Designing a minibinder against ketohydroxyglutarate aldolase

The target is ketohydroxyglutarate aldolase from Nesterenkonia.

Target sequence (possibly one domain of the protein): MTEQEWVVTVADVYLTHLDDVIADLESVGFRPSGVLRSLGQVTGCTSAAHASADSVRGALASVTGVTAVDAVHRYRAAPPDADIQ

Starting binder sequence: SEEERKKFIKLIEAIPELMEIIIKYGGASAANAGWNAFKRVVKRELSDEEYEKIVKSVKKLMKILFGVDLN

Structure prediction before any mutation:
């Protein structure tokens, strides 16, 4: 509820500076949990409880070297839950 | 050739990372992010003809292994 997980994609030209990109992501509240150097992606989460997901995504996307920010949905609630346990 | 070897090595390094994203996150958006990143690696490193073949093959593999339909 209080944390949103993200996959952050880093531009090819910044891959040799990936640690700097990660540090900038941390400065806006991102906590990295995985680094995928061949894909150029960093995984992690934010705990901005008051900020909207769109605002958080915008902050992450504004980091120099970031080309995409994608929200992670670990679970899909598929069953209807109108009258079950 | 040396250039072909370098291209192949980059693919070999990227495939386990694609699998990690699919296994770990399973969701359509995270899987698509990993898939798009993989396609970008292949597009950068290979010819258009090789790209088509590799993308098609890896897409099939991910569906066989994980049941994920990638586009």
């Amino acid at each position: 509820m209080t944390e949103q997980e993200w996959v952050v994609t880093v531009a090819d030209v910044y891959l040799t500076h990936l640690d700097d990109v990660i540090a900038d992501l941390e400065s806006v509240g991102f906590r990295p949990s995985g680094v995928l150097r061949s894909l150029g992606q960093v995984t992690g989460c934010t705990s901005a409880a008051h900020a909207s997901a769109d605002s958080v995504r915008g902050a992450l996307a504004s980091v120099t070297g970031v080309t995409a920010v994608d929200a992670v949905h670990r679970y899909r609630a598929a069953p209807p839950d109108a009258d079950i346990q | 050739s040396e250039e072909e070897r370098k291209k192949f090595i980059k693919l070999i390094e990227a495939i386990p990372e694609l699998m990690e994203i699919i296994i770990k996150y399973g969701g359509a958006s995270a899987a698509n992010a990993g898939w798009n990143a993989f396609k970008r690696v292949v597009k950068r490193e290979l010819s258009d003809e090789e790209y088509e073949k590799i993308v098609k093959s890896v897409k099939k593999l991910m569906k066989i292994l994980f049941g994920v339909d990638l586009n």

All structures and outcomes described here are computed predictions, not measurements.

1. What does P16K/A28P do to the starting binder, the first baseline? Binder P16 in helix 1 and A28 in helix 2 have no lasting contact with the target. Result: The pair is predicted to be beneficial and becomes the baseline. Neither new residue engages the target, and binder K24 loses its backbone hydrogen bond to target R74 while coming close to its like charge. These contacts do not explain the gain. Proline generally suits the start of a helix better than the middle, so either mutation may help the binder hold its shape.

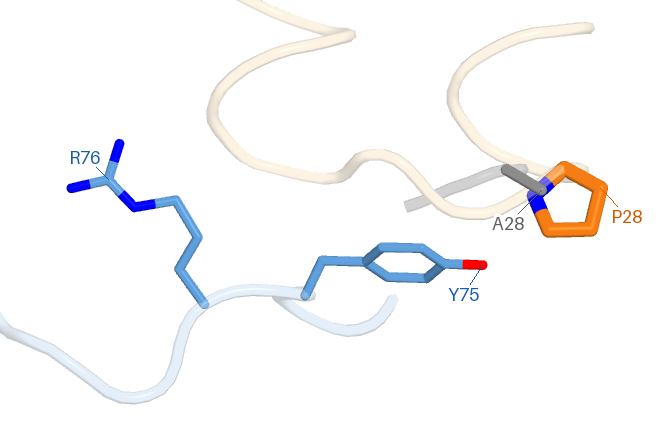
A28P is shown near target Y75 and R76, with the old side chain in gray, the new one in orange and target residues in blue. Only one of the repeated predictions is pictured each time, with dashes for its possible hydrogen bonds; only those that persist from model to model count as bonds in the text.

2. How does L18T/A30V fare? Binder L18 in helix 1 grazes target L39, and A30 in helix 2 rests against target V72. Result: By the model, this variant is less likely to bind, and the baseline stays. T18 still grazes L39, while V30 reaches target V7 as well as V72. Binder S29 gains a hydrogen bond to target D70, but binder A33 loses its packing there. Both new residues are beta-branched, a shape helices tend to disfavor, which may outweigh the added contact.

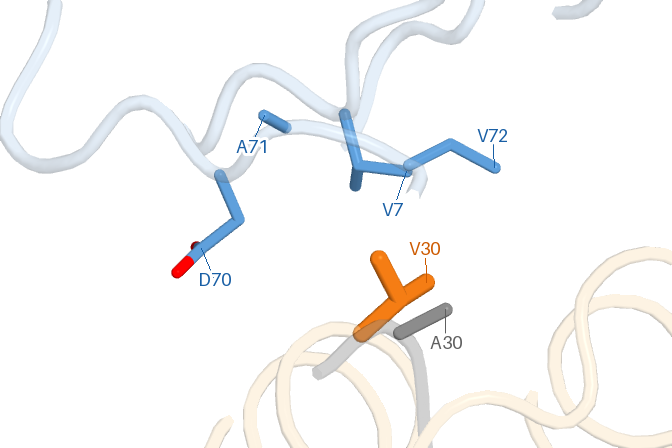
A30V is shown with target V7, D70, A71 and V72.

3. What happens with E13T/E17L, both in helix 1? Binder E13 only brushes target S38. Binder E17 lies against target L36, S38 and L39 and hydrogen-bonds to the backbone of the R37–L39 loop. Result: The variant is predicted to be strongly deleterious and is dropped. The model finds no reliable placement for the binder. Leucine's side chain cannot accept hydrogen bonds from the loop, which makes E17L the likelier cause, though the mutations are tested together.

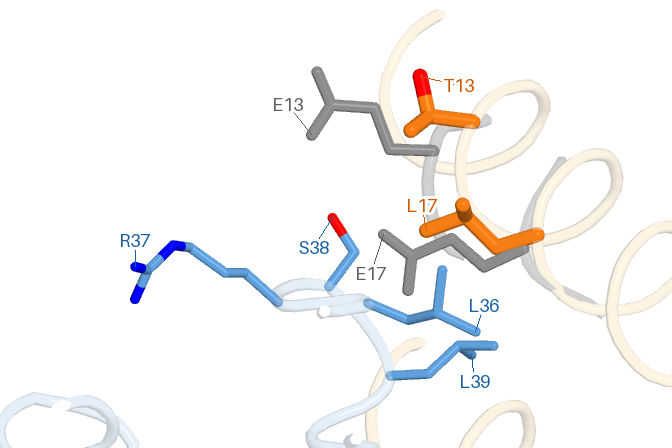
E17L and E13T are shown with target L36, R37, S38 and L39.

4. And what of E13D/E17V at the same positions? Again, binder E13 skims target S38, while E17 holds the backbone of the R37–L39 loop. Result: This variant is far less likely to bind, by the model, and is not kept. Its position on the target is uncertain. Aspartate preserves the charge at 13, whereas valine is short and nonpolar, so the loss of E17's hydrogen bonds is the natural suspect.

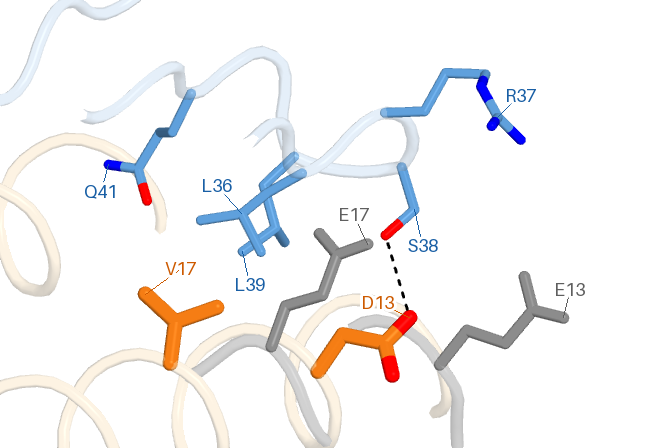
E17V and E13D are shown with target L36, R37, S38, L39 and Q41.

5. What does K7S/G26I do? Binder K7 in helix 1 makes no consistent target contact, and G26, in the loop between helices 1 and 2, just grazes target Y75. Result: The model rates this variant more likely to bind, and both mutations enter the baseline. S7 stays out of the interface. I26 forms a backbone-to-backbone hydrogen bond with target H73 and nestles against R74 and Y75. Its hydrocarbon side chain probably covers surface that glycine left bare, though a contribution from K7S cannot be excluded.

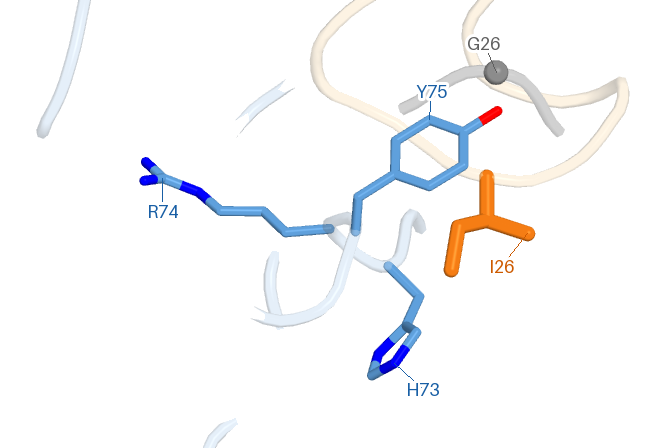
G26I is shown with target H73, R74 and Y75, with the old binder overlaid on the new pose.

6. How does A14M change things? Binder A14, in helix 1, lightly touches target S38 and L39. Result: The mutation is predicted to be severely deleterious, so alanine stays. No dependable complex emerges. Position 14 is one helical turn from E17 and faces the same target loop, so a long methionine may crowd that loop and hold the glutamate away.

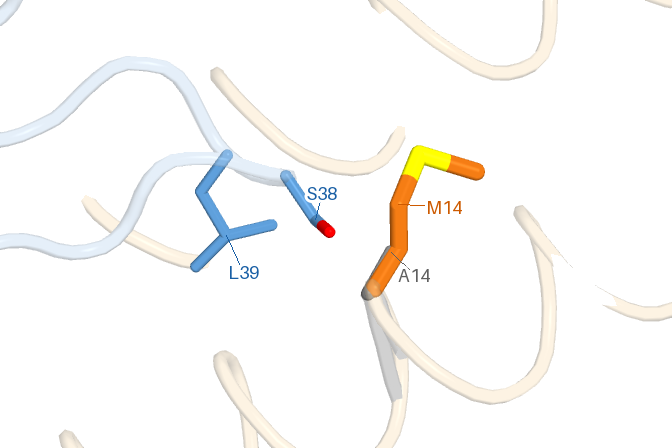
A14M is shown with target S38 and L39, with the variant overlaid on the earlier design's pose.

7. What is the effect of K10D? Binder K10 sits in helix 1 with no persistent target contact. Result: By the model, the variant is much less likely to bind, and it is discarded. The binder's placement becomes unreliable, which the contacts do not explain. Losing a positive charge near binder E13 and E17, or introducing a poorer helix former, might unsettle helix 1.

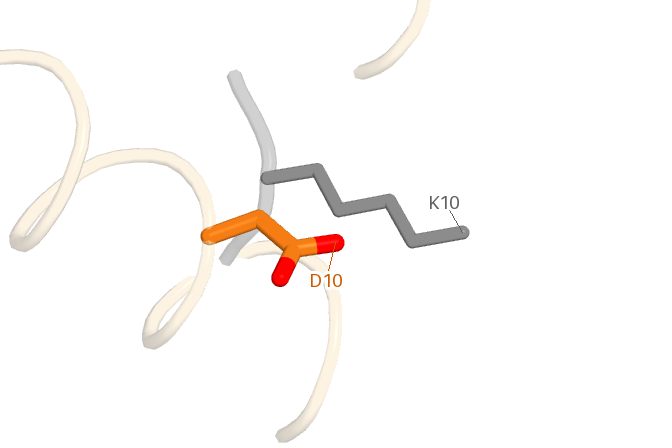
K10D is shown, with no target residue close enough to be drawn.

8. What follows from I23K/I26G? Binder I23 in helix 1 brushes target Y75. Binder I26 shares a backbone hydrogen bond with target H73 and lies against R74 and Y75. Result: The pair is predicted to be deleterious, and both isoleucines remain. K23 makes no lasting contact and G26 only skims H73 and Y75, although binder Y25 gains packing against target V7. Losing I26's hold on the target loop is a plausible cause, but I23K may contribute.

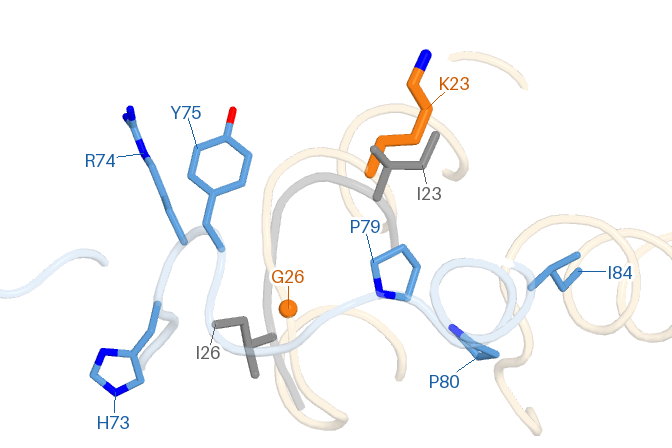
I26G and I23K are shown with target H73, R74, Y75, P79, P80 and I84.

9. How does F38I fare? Binder F38, in helix 2, makes only slight contact with target L39 in this baseline. Result: A strongly deleterious effect is predicted, and phenylalanine is retained. The model cannot settle on a bound arrangement. So slight a contact hardly explains this; the ring may instead support the packing between the binder's helices in a way that a smaller, branched isoleucine cannot.

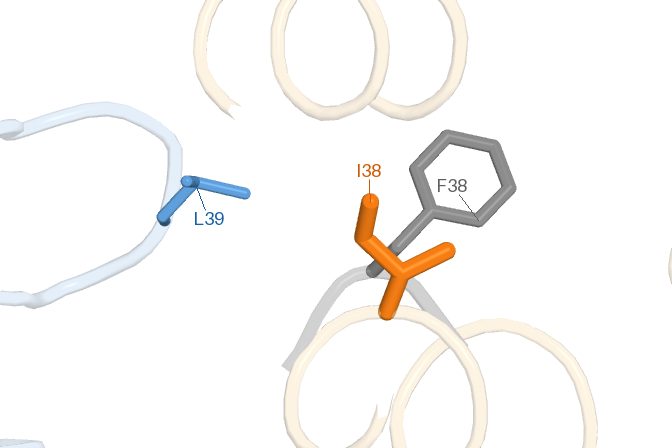
F38I is shown with target L39.

10. What does I21L do? Binder I21, in helix 1, rests against L36 on a target strand. Result: The mutation is predicted to be beneficial and joins the baseline. L21 keeps the contact with L36, while binder S29 loses its hydrogen bond to the backbone of target A71 and binder A30 eases away from target V72. The contacts therefore offer no clear reason for the gain. Leucine is equally hydrophobic but favors helices more, and its shape may fit L36 better.

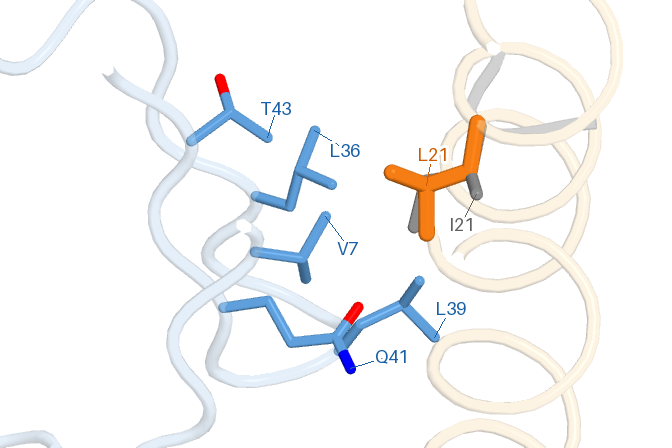
I21L is shown with target V7, L36, L39, Q41 and T43.

11. What comes of E17P/A30S? Binder E17 hydrogen-bonds to the target's R37–L39 backbone, and binder A30 now only grazes target V7 and V72. Result: The model makes this variant far less likely to bind, leaving the baseline unchanged. No trustworthy pose is found. Proline removes the carboxylate and may kink helix 1, which could be enough to explain the result. The effect of a polar serine at 30 cannot be separated out.

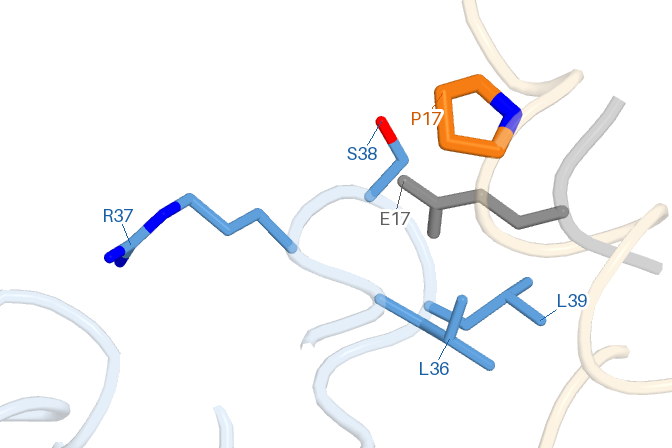
E17P is shown with target L36, R37, S38 and L39, with the variant overlaid on the earlier design's pose.

12. What about E17N/F38Y? Binder E17 is bonded to the target's R37–L39 loop, and binder F38 brushes L39 from helix 2. Result: Together the mutations are predicted to be highly deleterious, and neither is kept. The binder has no well-defined placement. Asparagine can hydrogen-bond, but it is shorter than glutamate and uncharged, so it may fail to hold the loop. Tyrosine's hydroxyl could also disturb the packing around position 38.

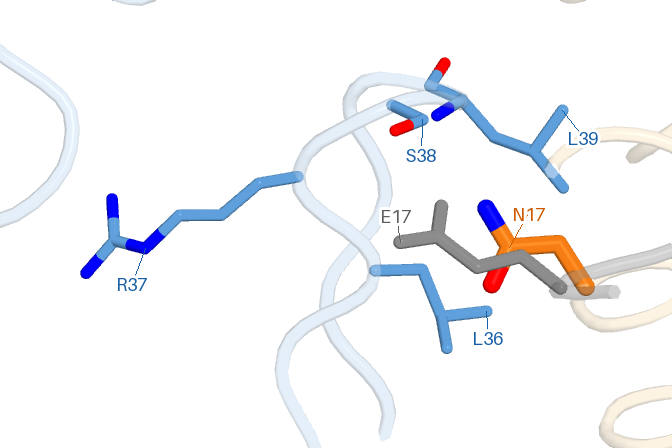
E17N is shown with target L36, R37, S38 and L39, with the variant overlaid on the earlier design's pose.

13. How does Y25M play out? Binder Y25, in the loop, hydrogen-bonds to target E5 and lies against E5, T43, V72, H73 and R74. Result: By the model, binding is much less likely, so tyrosine stays. M25 gives up those contacts and instead meets target Y75, through packing and a backbone hydrogen bond. Binder K24 loses its own Y75 backbone bond and its packing against R74, although its backbone now bonds to R74. Binder I26 reaches target V72, and binder S29 bonds to target D70. The loop seems to slip without the ring and hydroxyl that tied it to the target's strands.

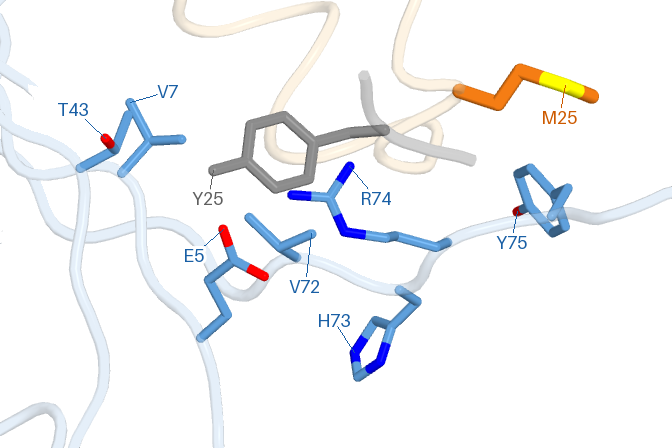
Y25M is shown with target E5, V7, T43, V72, H73, R74 and Y75.

14. What does E13D do alone? Binder E13, in helix 1, has just a glancing contact with target S38. Result: The mutation is predicted to be neutral, and the baseline keeps glutamate. D13 brushes S38 in much the same way, so side-chain length seems to matter little here. This points to E17V as the cause of the loss in variant 4, although the baseline has changed since then.

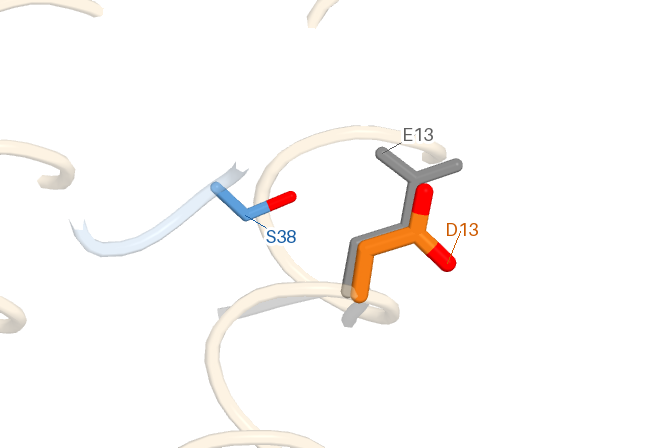
E13D is shown with target S38.

15. What happens with A33P? Binder A33, in helix 2, hydrogen-bonds through its backbone to target Q41. Result: The prediction is strongly deleterious, and alanine remains. P33 keeps that bond and adds packing against target V7 and D70, but binder K24 loses its contact with target R74 and its backbone bond to Y75. A proline within helix 2 may distort it and shift the neighboring loop, costing more than the local contacts return.

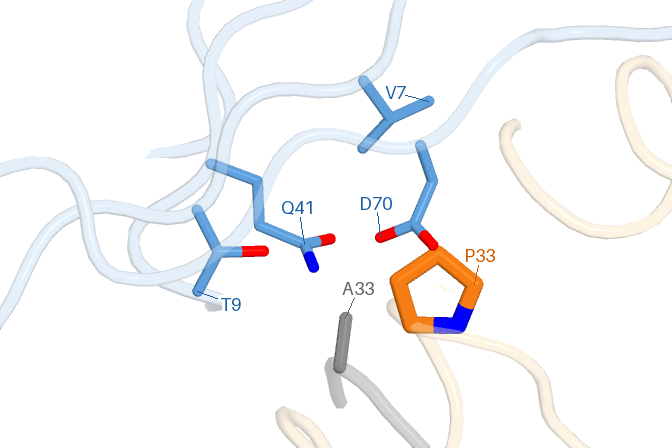
A33P is shown with target V7, T9, Q41 and D70.

16. How does K16E/I26G compare? Binder K16 in helix 1 has no regular target contact, while binder I26 bonds to the backbone of target H73 and rests on R74 and Y75. Result: This variant is less likely to bind, by the model, and is set aside. E16 stays clear of the target, and G26 keeps the H73 bond but loses the packing. Binder Y25 loses its hydrogen bond to target E5, while binder A30 and A33 settle against target V72 and D70, respectively. Together with variant 8, this suggests that the isoleucine side chain itself matters, though neither variant isolates it.

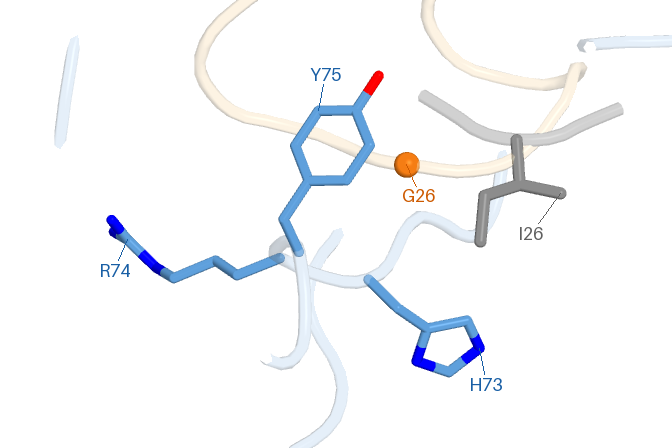
I26G is shown with target H73, R74 and Y75.

17. What does K10T/G34Q do? In this baseline, binder K10 in helix 1 grazes target S38, and G34 in helix 2 skims target L39 and Q41. Result: The pair is predicted to be severely deleterious and is not carried forward. The model cannot place the binder with confidence. Glutamine may not fit where glycine lets helix 2 approach the target. But K10D alone also fared badly, so losing the lysine could be responsible.

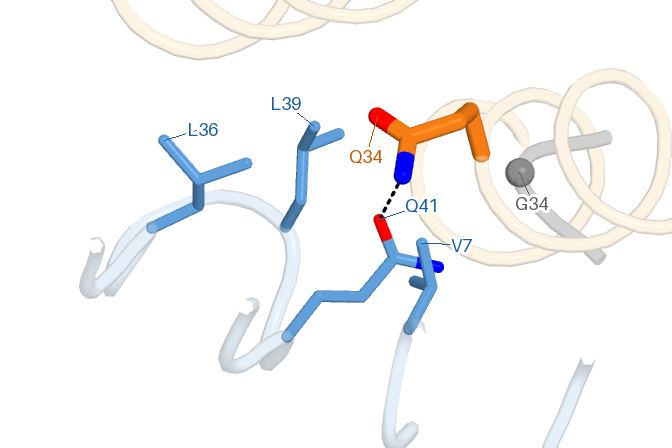
G34Q is shown with target V7, L36, L39 and Q41.

18. What is the effect of E17Q/Y25I? Binder E17 holds the target's R37–L39 backbone, while binder Y25 bonds to target E5 and lies across T43 and V72–R74. Result: The model finds this variant far less likely to bind, and the baseline stands. No convincing pose remains. Glutamine has glutamate's length without its charge, and isoleucine lacks tyrosine's ring and hydroxyl. Since Y25M alone was very costly, this variant cannot tell us whether glutamine would serve at 17.

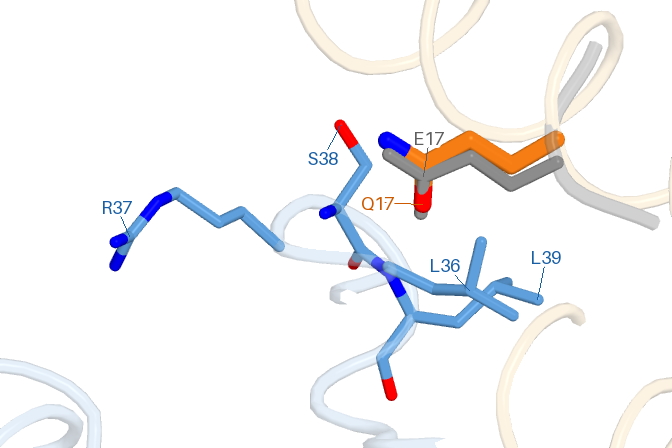
E17Q is shown with target L36, R37, S38 and L39, with the variant overlaid on the earlier design's pose.

19. How does I26Y/R44T fare? Binder I26 engages the target's H73–Y75 loop, and binder R44 in helix 2 forms a salt bridge with D12 on a target helix. Result: The variant is predicted to be strongly deleterious, so both residues stay as they were. Y26 only grazes target H73 and A78, T44 makes no lasting contact, and binder K24 loses its hold on target R74 and Y75. Tyrosine may be too bulky for this loop, and threonine cannot form the salt bridge; either could account for the loss.

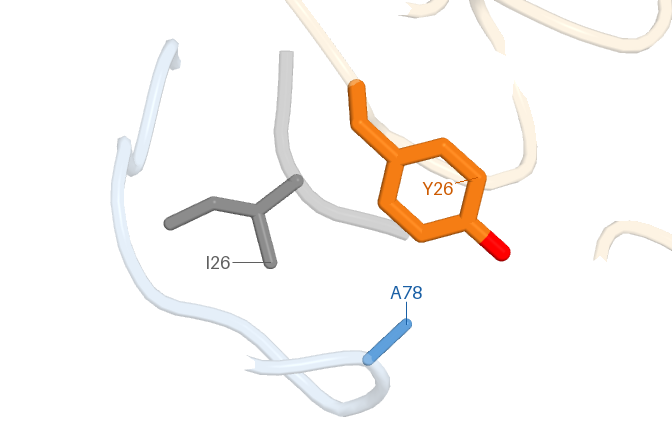
I26Y is shown with target A78, with the old binder overlaid on the new pose.

The best design overall is variant 10, which carries K7S/P16K/I21L/G26I/A28P. By the model, it is far more likely to bind than the starting design, and its interface is predicted with confidence.

Final binder sequence: SEEERKSFIKLIEAIKELMELIIKYIGPSAANAGWNAFKRVVKRELSDEEYEKIVKSVKKLMKILFGVDLN

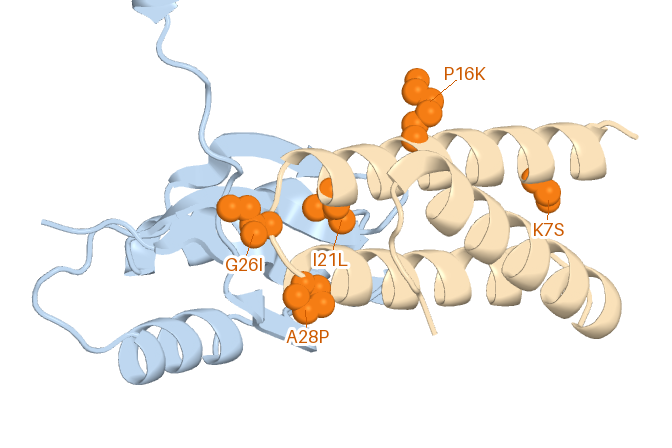
The final complex is shown with the target in pale blue, the binder in pale orange and the side chains that differ from the start as orange spheres.

What does this target want from a binder? The predictions favor a hold on two target loops. At R37–L39, they favor glutamate at binder position 17, accepting hydrogen bonds from the backbone. Every variant that replaces it fares far worse, although each also carries a second mutation. Nearby, leucine is preferred to isoleucine at binder position 21, against target L36.

At the target's V72–Y75 loop, the predictions favor tyrosine at binder position 25, with its ring against the surface and its hydroxyl available to target E5. They also favor a medium-sized hydrophobic residue, isoleucine, at 26, where variants with glycine or tyrosine do worse. Binder K24 pairs with the backbone of target Y75 despite the like charge of R74, and several much poorer variants lose that pairing. Along helix 2, binder A33 bonds to target Q41, A37 rests on target L39, and R44 supplies a positive charge for target D12, though the salt bridge is never tested alone.

The predictions disfavor bulk at binder position 14 and possibly 34, proline at 33, aspartate in place of K10 and isoleucine in place of F38. Residues that scarcely meet the target can still matter, and extra local contacts appear to be a poor trade when they loosen the hold on either target loop.